# Minibinder mutants against a haloacid dehalogenase superfamily protein

The target is a Gammaproteobacteria protein of the haloacid dehalogenase superfamily, subfamily IA, variant 3 (third motif DD or ED).

Target sequence: MRIDAVIFDHDGTLVDSEGIHFSIWQELLAQQGINFHREEYLNHHCGVPSKRNAELIVERHKLNTSSQQLLTNKQQKLDAWLHDHTFPLLPLAREALQECRKAQLKIGLATGAGRNEALRTVEGHNLAQYFDTLVTKDDVKNSKPAPETYLLAARHLAVEPEHCIAIEDSSTGVASAKAAGMQCITVKYELAKNQDLSSADYHCNDLLQAVDKALTLVNQGSENL

Starting binder: MKLTRAEIRARFTARSNEAYRIYREGIRNAPDPDDPRIQFAIDEAYMADDDRAFEQRQEELRQ

All structures and binding outcomes here are computed predictions, and none comes from an assay.

## Met47Thr and Gln58Thr

On the binder's second helix, Met47 rests against target Pro88, and Gln58 grazes target Gln98. With both changed to threonine, the binder is predicted to bind far more loosely than the starting design, which remains the reference, the best design so far and the basis for the next mutant. No reliable pose emerges. Threonine's shorter reach or lower helix propensity could matter at either site.

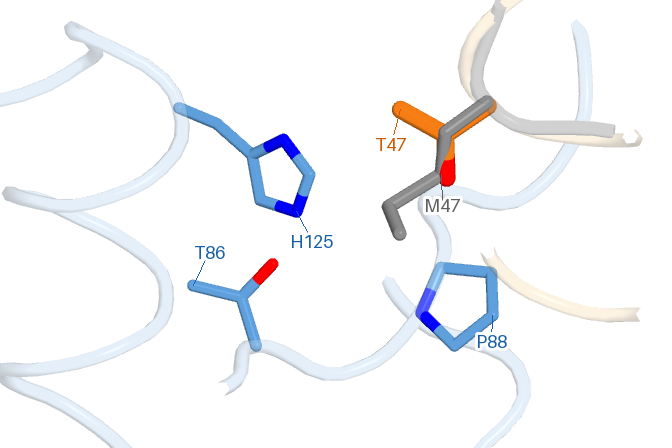
Met47Thr overlaid on the reference pose, with the old side chain gray, the new one orange, and target Thr86, Pro88 and His125 blue. Dashes in these pictures mark polar contacts in a single prediction; a bond that most other predictions lack is treated as absent in the text.

## Asn17Val and Asp51Glu

Binder Asn17, on the first helix, brushes target Pro91, while Asp51, on the second, forms a salt bridge with target Arg94. The mutant greatly underperforms the reference in prediction. Its placement is uncertain. Glutamate keeps the charge, so its extra length or the branched valine may be responsible.

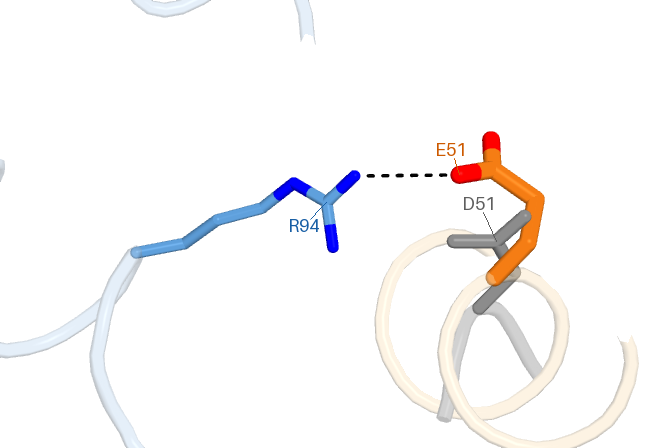
Asp51Glu beside target Arg94.

## Tyr23Lys

Tyr23, on the binder's first helix, makes only glancing contact with target Asp16 and Pro88. Predicted affinity following the mutation turns out higher, and this mutant becomes the reference. Lys23 forms a salt bridge with target Asp16, which binder Arg24 gives up. Position 23 may be the better place to meet that acid, though new contacts from binder Ile27, Asp34 and Pro36 could also contribute.

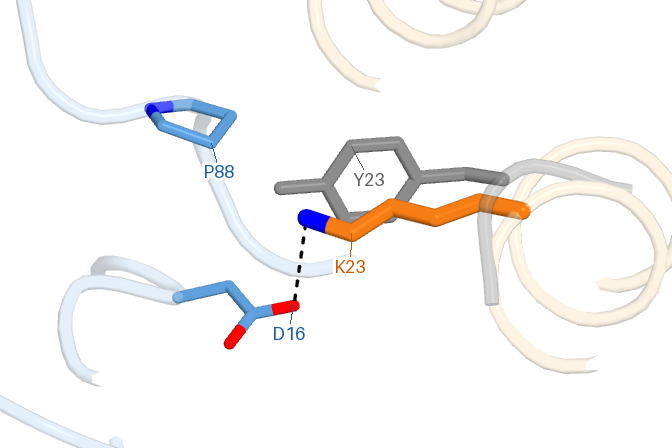
Tyr23Lys beside target Asp16 and Pro88.

## Asp34Leu and Phe54Asp

Binder loop residue Asp34 hydrogen-bonds with target Gln26, His37 and Arg38. Phe54, on the second helix, lies against target Arg94, Glu95 and Gln98. Once both mutations are made, the binder is expected to bind much more loosely. It has no dependable pose. Leucine cannot form side-chain hydrogen bonds, and aspartate replaces a broad ring with a charge near target Glu95; either could hurt.

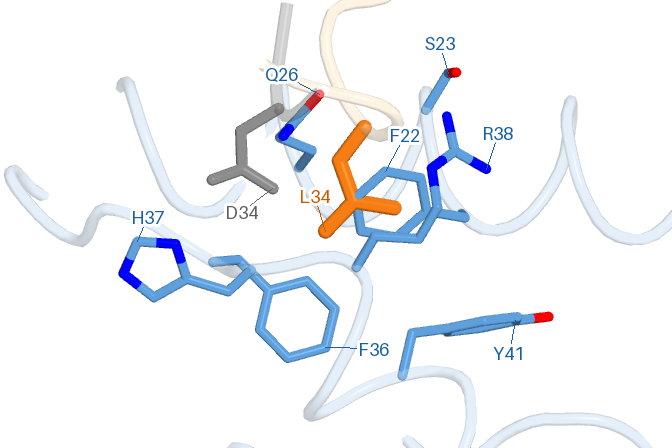
Asp34Leu overlaid on the reference pose near target Gln26, His37 and Arg38.

## Tyr20Trp

Binder Tyr20, on the first helix, hydrogen-bonds to target Asp16 and nestles against target Leu90, Pro91 and Tyr189. With tryptophan here, predicted binding is far looser. The complex cannot be modelled with confidence, which suggests that the larger ring does not fit where tyrosine does.

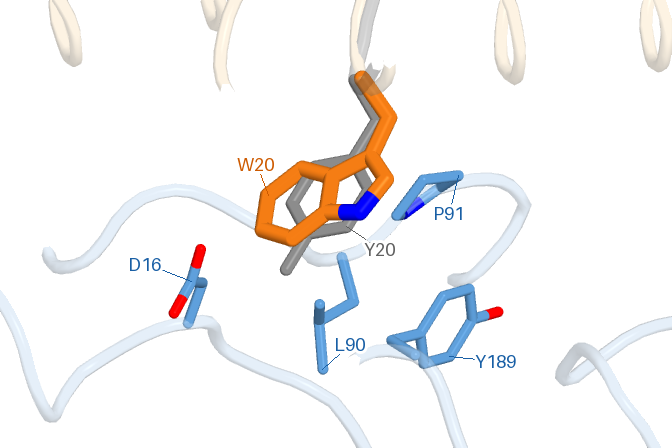
Tyr20Trp overlaid on the reference pose among target Asp16, Leu90, Pro91 and Tyr189.

## Ser16Glu and Arg28Leu

On the binder's first helix, Ser16 skims target Pro91 and Leu92, and Arg28 just reaches target Glu190. The binder bearing both mutations falls far short of the reference in prediction. No credible pose results. A long, charged glutamate may suit that nonpolar patch poorly, but its effect is not isolated.

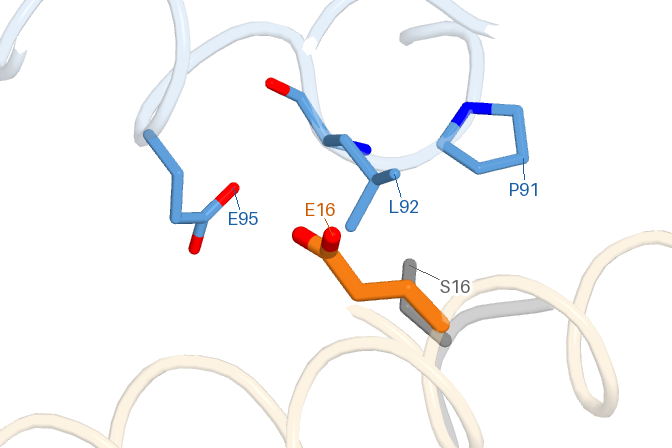
Ser16Glu overlaid on the reference pose near target Pro91, Leu92 and Glu95.

## Tyr20Lys and Asp51Ser

This pair removes the binder ring that sits against target Leu90, Pro91 and Tyr189, along with an acid paired with target Arg94. Computed affinity turns out far lower. The binding mode is unresolved, and either lost interaction could account for the drop.

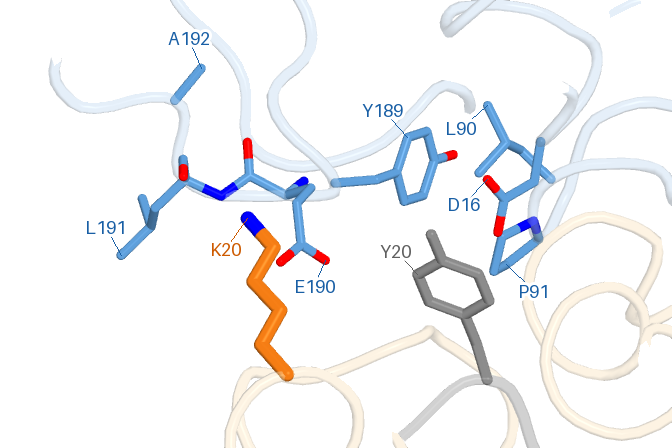
Tyr20Lys overlaid on the reference pose among target Asp16, Leu90, Pro91 and Tyr189.

## Arg5Glu and Arg9Lys

Early in the binder's first helix, Arg5 sits near the like-charged target Lys102, while Arg9 contacts target Leu208 and forms a salt bridge with target Asp212. With both mutations in place, modelled binding is much looser. There is no trustworthy pose. Glu5 should relieve repulsion, so losing arginine's reach at position 9 is a plausible but unproven cause.

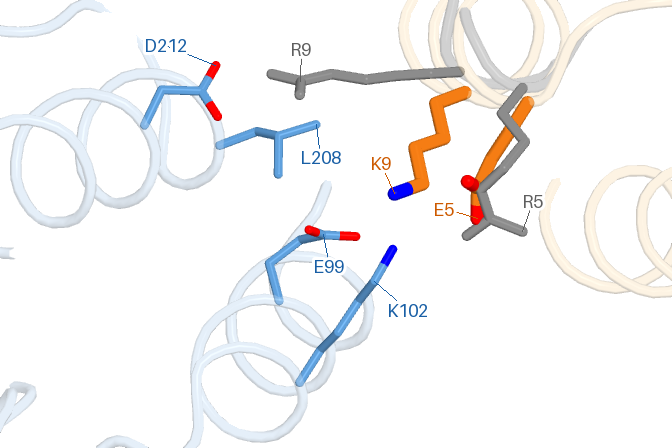
Arg5Glu and Arg9Lys overlaid on the reference pose near target Glu99, Lys102, Leu208 and Asp212.

## Phe12Tyr and Arg28Lys

On the binder's first helix, Phe12 lies against target Leu92 and Glu95, and Arg28 grazes target Glu190. This mutant is predicted to bind more tightly and becomes the reference. Tyr12 keeps the same partners, and Lys28 has no persistent contact, so the contacts do not explain the gain.

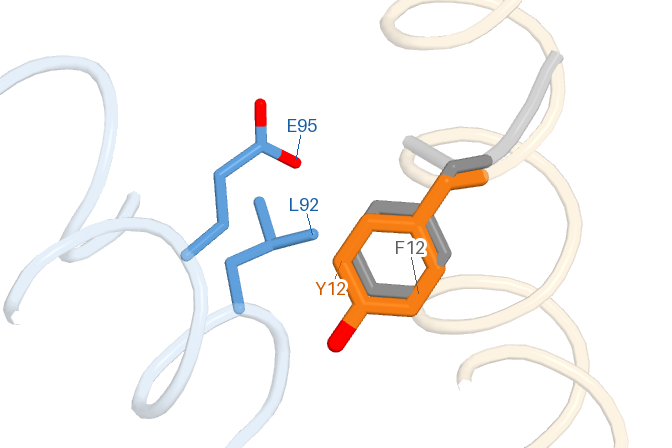
Phe12Tyr beside target Leu92 and Glu95.

## Asn17Phe and Gln39Thr

Binder Asn17 lightly touches target Pro91, Leu92 and Asp206. Gln39, on the second helix, meets target Gly19 and hydrogen-bonds to target Arg38. The mutant is computed to underperform the reference by a wide margin. Its position on the target is unclear. Phenylalanine may crowd the interface, or threonine may be too short to replace glutamine.

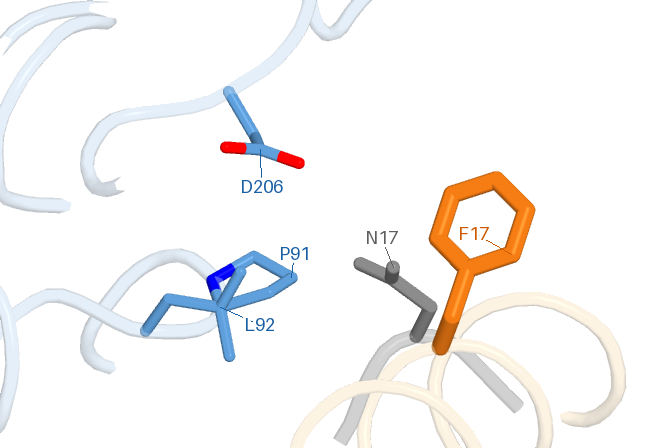
Asn17Phe overlaid on the reference pose near target Pro91, Leu92 and Asp206.

## Gln58Glu

Gln58, late in the binder's second helix, has no lasting target contact in the reference. Predicted affinity with glutamate turns out higher, and the mutation is carried forward. Glu58 only brushes target Gln98, which hardly explains the result. Longer-range electrostatics or helix stabilization may contribute.

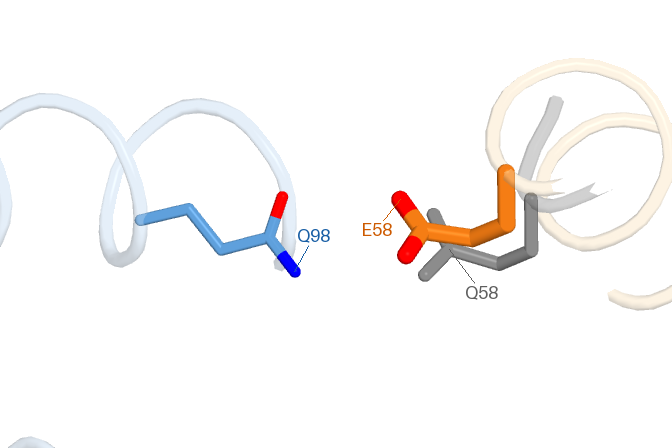
Gln58Glu beside target Gln98.

## Asp43Asn

Binder Asp43, on the second helix, rests on target Pro88. Once it becomes asparagine, the binder is expected to bind far more loosely. Asn43 keeps that contact, but binder Asp34 trades its hydrogen bonds for contact with target Phe22 and a salt bridge to target Arg38. The charge at position 43 may matter indirectly, since local packing offers no explanation.

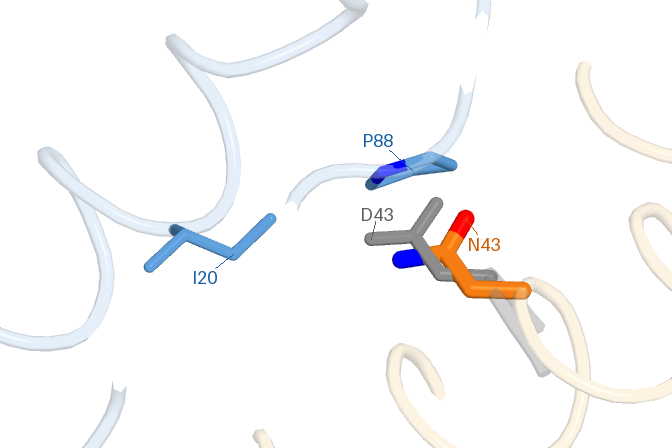
Asp43Asn beside target Ile20 and Pro88.

## Thr13Val

Thr13, on the binder's first helix, lies against target Leu92. With valine here, predicted binding is looser. Val13 still meets Leu92, but binder Ser16 loses a hydrogen bond to that residue's backbone, and binder Met47 and Phe54 lose contact with target Leu89 and Gln98, respectively. Exchanging a hydroxyl for a methyl may shift how the binder sits.

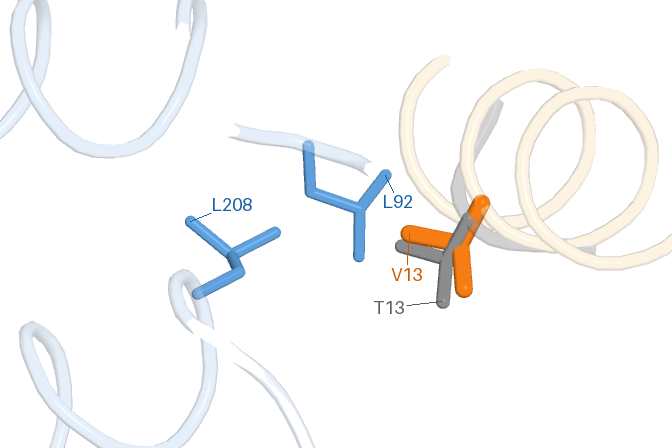
Thr13Val beside target Leu92 and Leu208.

## Asn17Asp and Arg57Tyr

Binder Asn17 skims target Pro91, Leu92 and Asp206. Arg57, on the second helix, forms a salt bridge with target Glu95 and a hydrogen bond with target Gln98. The mutant greatly underperforms the reference in prediction. Tyr57 hydrogen-bonds to Glu95 but loses the charge pairing and the Gln98 bond. Asp17 may also be repelled by target Asp206, so either mutation could be costly.

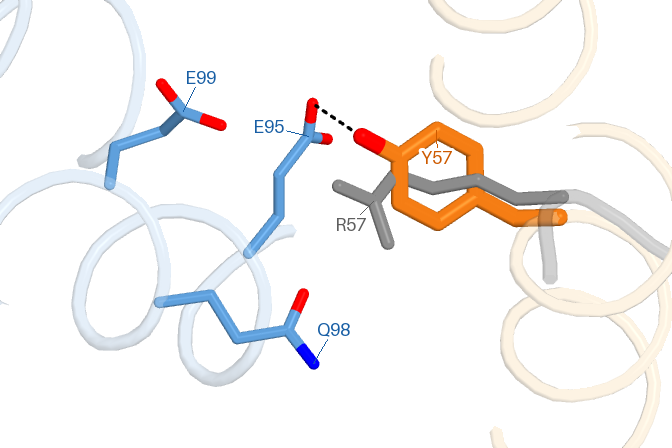
Arg57Tyr beside target Glu95, Gln98 and Glu99.

## Tyr20Arg and Tyr46Phe

Binder Tyr20 sits among target Asp16, Leu90, Pro91 and Tyr189. Tyr46, on the second helix, contacts target Pro88 and hydrogen-bonds to the backbone of target Leu89. Computed affinity following these mutations turns out far lower. No convincing pose appears. Phenylalanine lacks the bonding hydroxyl, and arginine probably cannot reproduce the ring's fit, consistent with the other replacements of Tyr20.

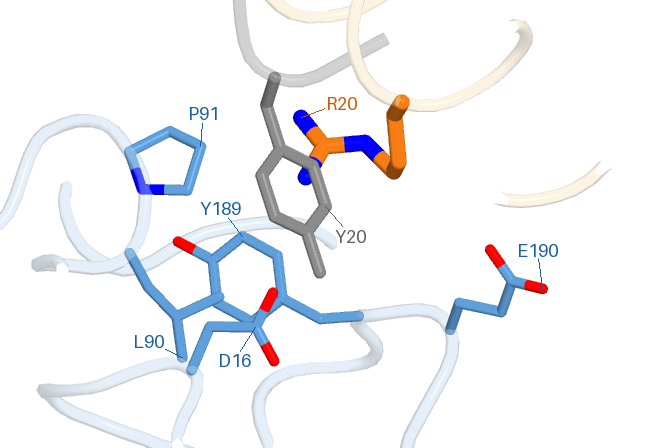
Tyr20Arg overlaid on the reference pose among target Asp16, Leu90, Pro91 and Tyr189.

## Arg24Asn and Asp34Ser

Binder Arg24, on the first helix, just reaches target Glu190, while loop residue Asp34 bonds with target Gln26, His37 and Arg38. With both mutations made, the binder is predicted to bind more tightly and becomes the reference. Asn24 settles against target Glu190, and Ser34 keeps only the backbone bond to target Gln26. Binder Tyr20 switches its hydrogen bond from target Asp16 to the Glu190 backbone, and binder Arg9 gains a salt bridge with target Glu95. The smaller side chains may let the first helix seat better, though neither can be credited alone.

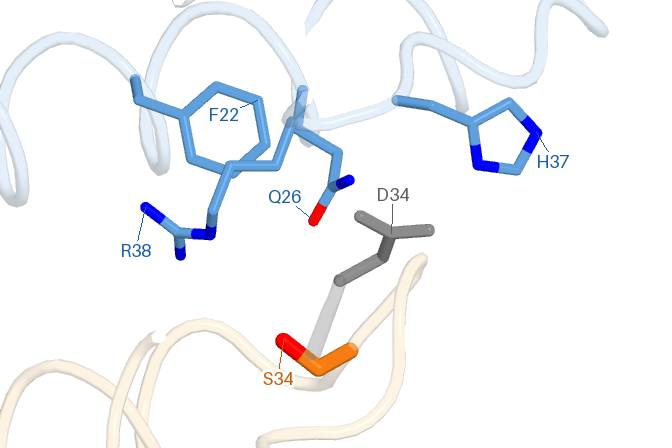
Asp34Ser beside target Phe22, Gln26, His37 and Arg38.

## Ser16Lys

Binder Ser16 lightly touches target Pro91 and Leu92. With lysine here, modelled binding is far looser. Lys16 presses against Leu92, but salt bridges disappear between binder Arg9 and target Glu95 and between binder Asp50 and target Arg94. A long, charged side chain here may displace the binder, which would also fit the mutant containing Ser16Glu.

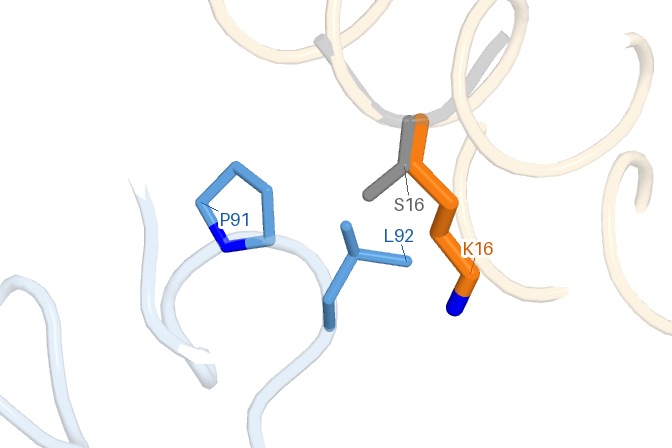
Ser16Lys beside target Pro91 and Leu92.

## What the target wants from a binder

The best design carries Phe12Tyr, Tyr23Lys, Arg24Asn, Arg28Lys, Asp34Ser and Gln58Glu. It is predicted to bind far better than the start, with a confidently modelled interface.

Final binder: MKLTRAEIRARYTARSNEAYRIKNEGIKNAPDPSDPRIQFAIDEAYMADDDRAFEQREEELRQ

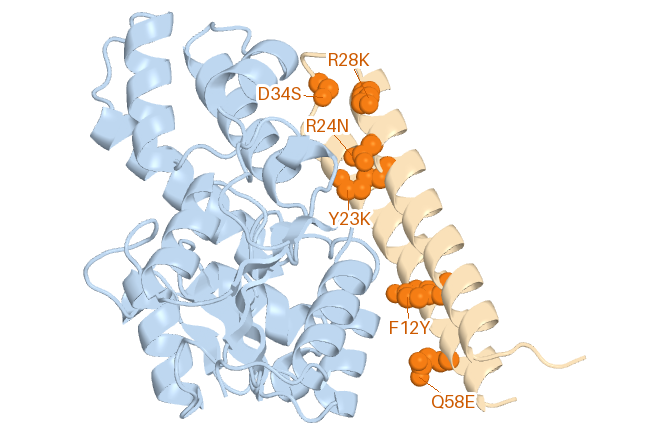
The final complex, with the target pale blue, the binder pale orange and side chains that differ from the start as orange spheres.

On the binder's first helix, the predictions favor Tyr20 against target Leu90, Pro91 and Tyr189, and Lys23 paired with target Asp16. Around target Leu92, they favor an aromatic ring at binder position 12, threonine at 13 and a small serine at 16. On the second helix, they prefer acids to amides at 43 and 58.

Paired mutations give less direct support for keeping Arg9 and Arg57 opposite target acids, Asp51 alongside Asp50 opposite target Arg94, Tyr46 and Met47 on target Pro88, and Phe54 against target Arg94 and Gln98. They likewise point to small polar residues at binder positions 17, 24 and 34.

The predictions disfavor replacing Tyr20 or placing a long, charged residue at 16. Even conservative changes such as Thr13Val and Asp43Asn weaken predicted binding while keeping their local contact.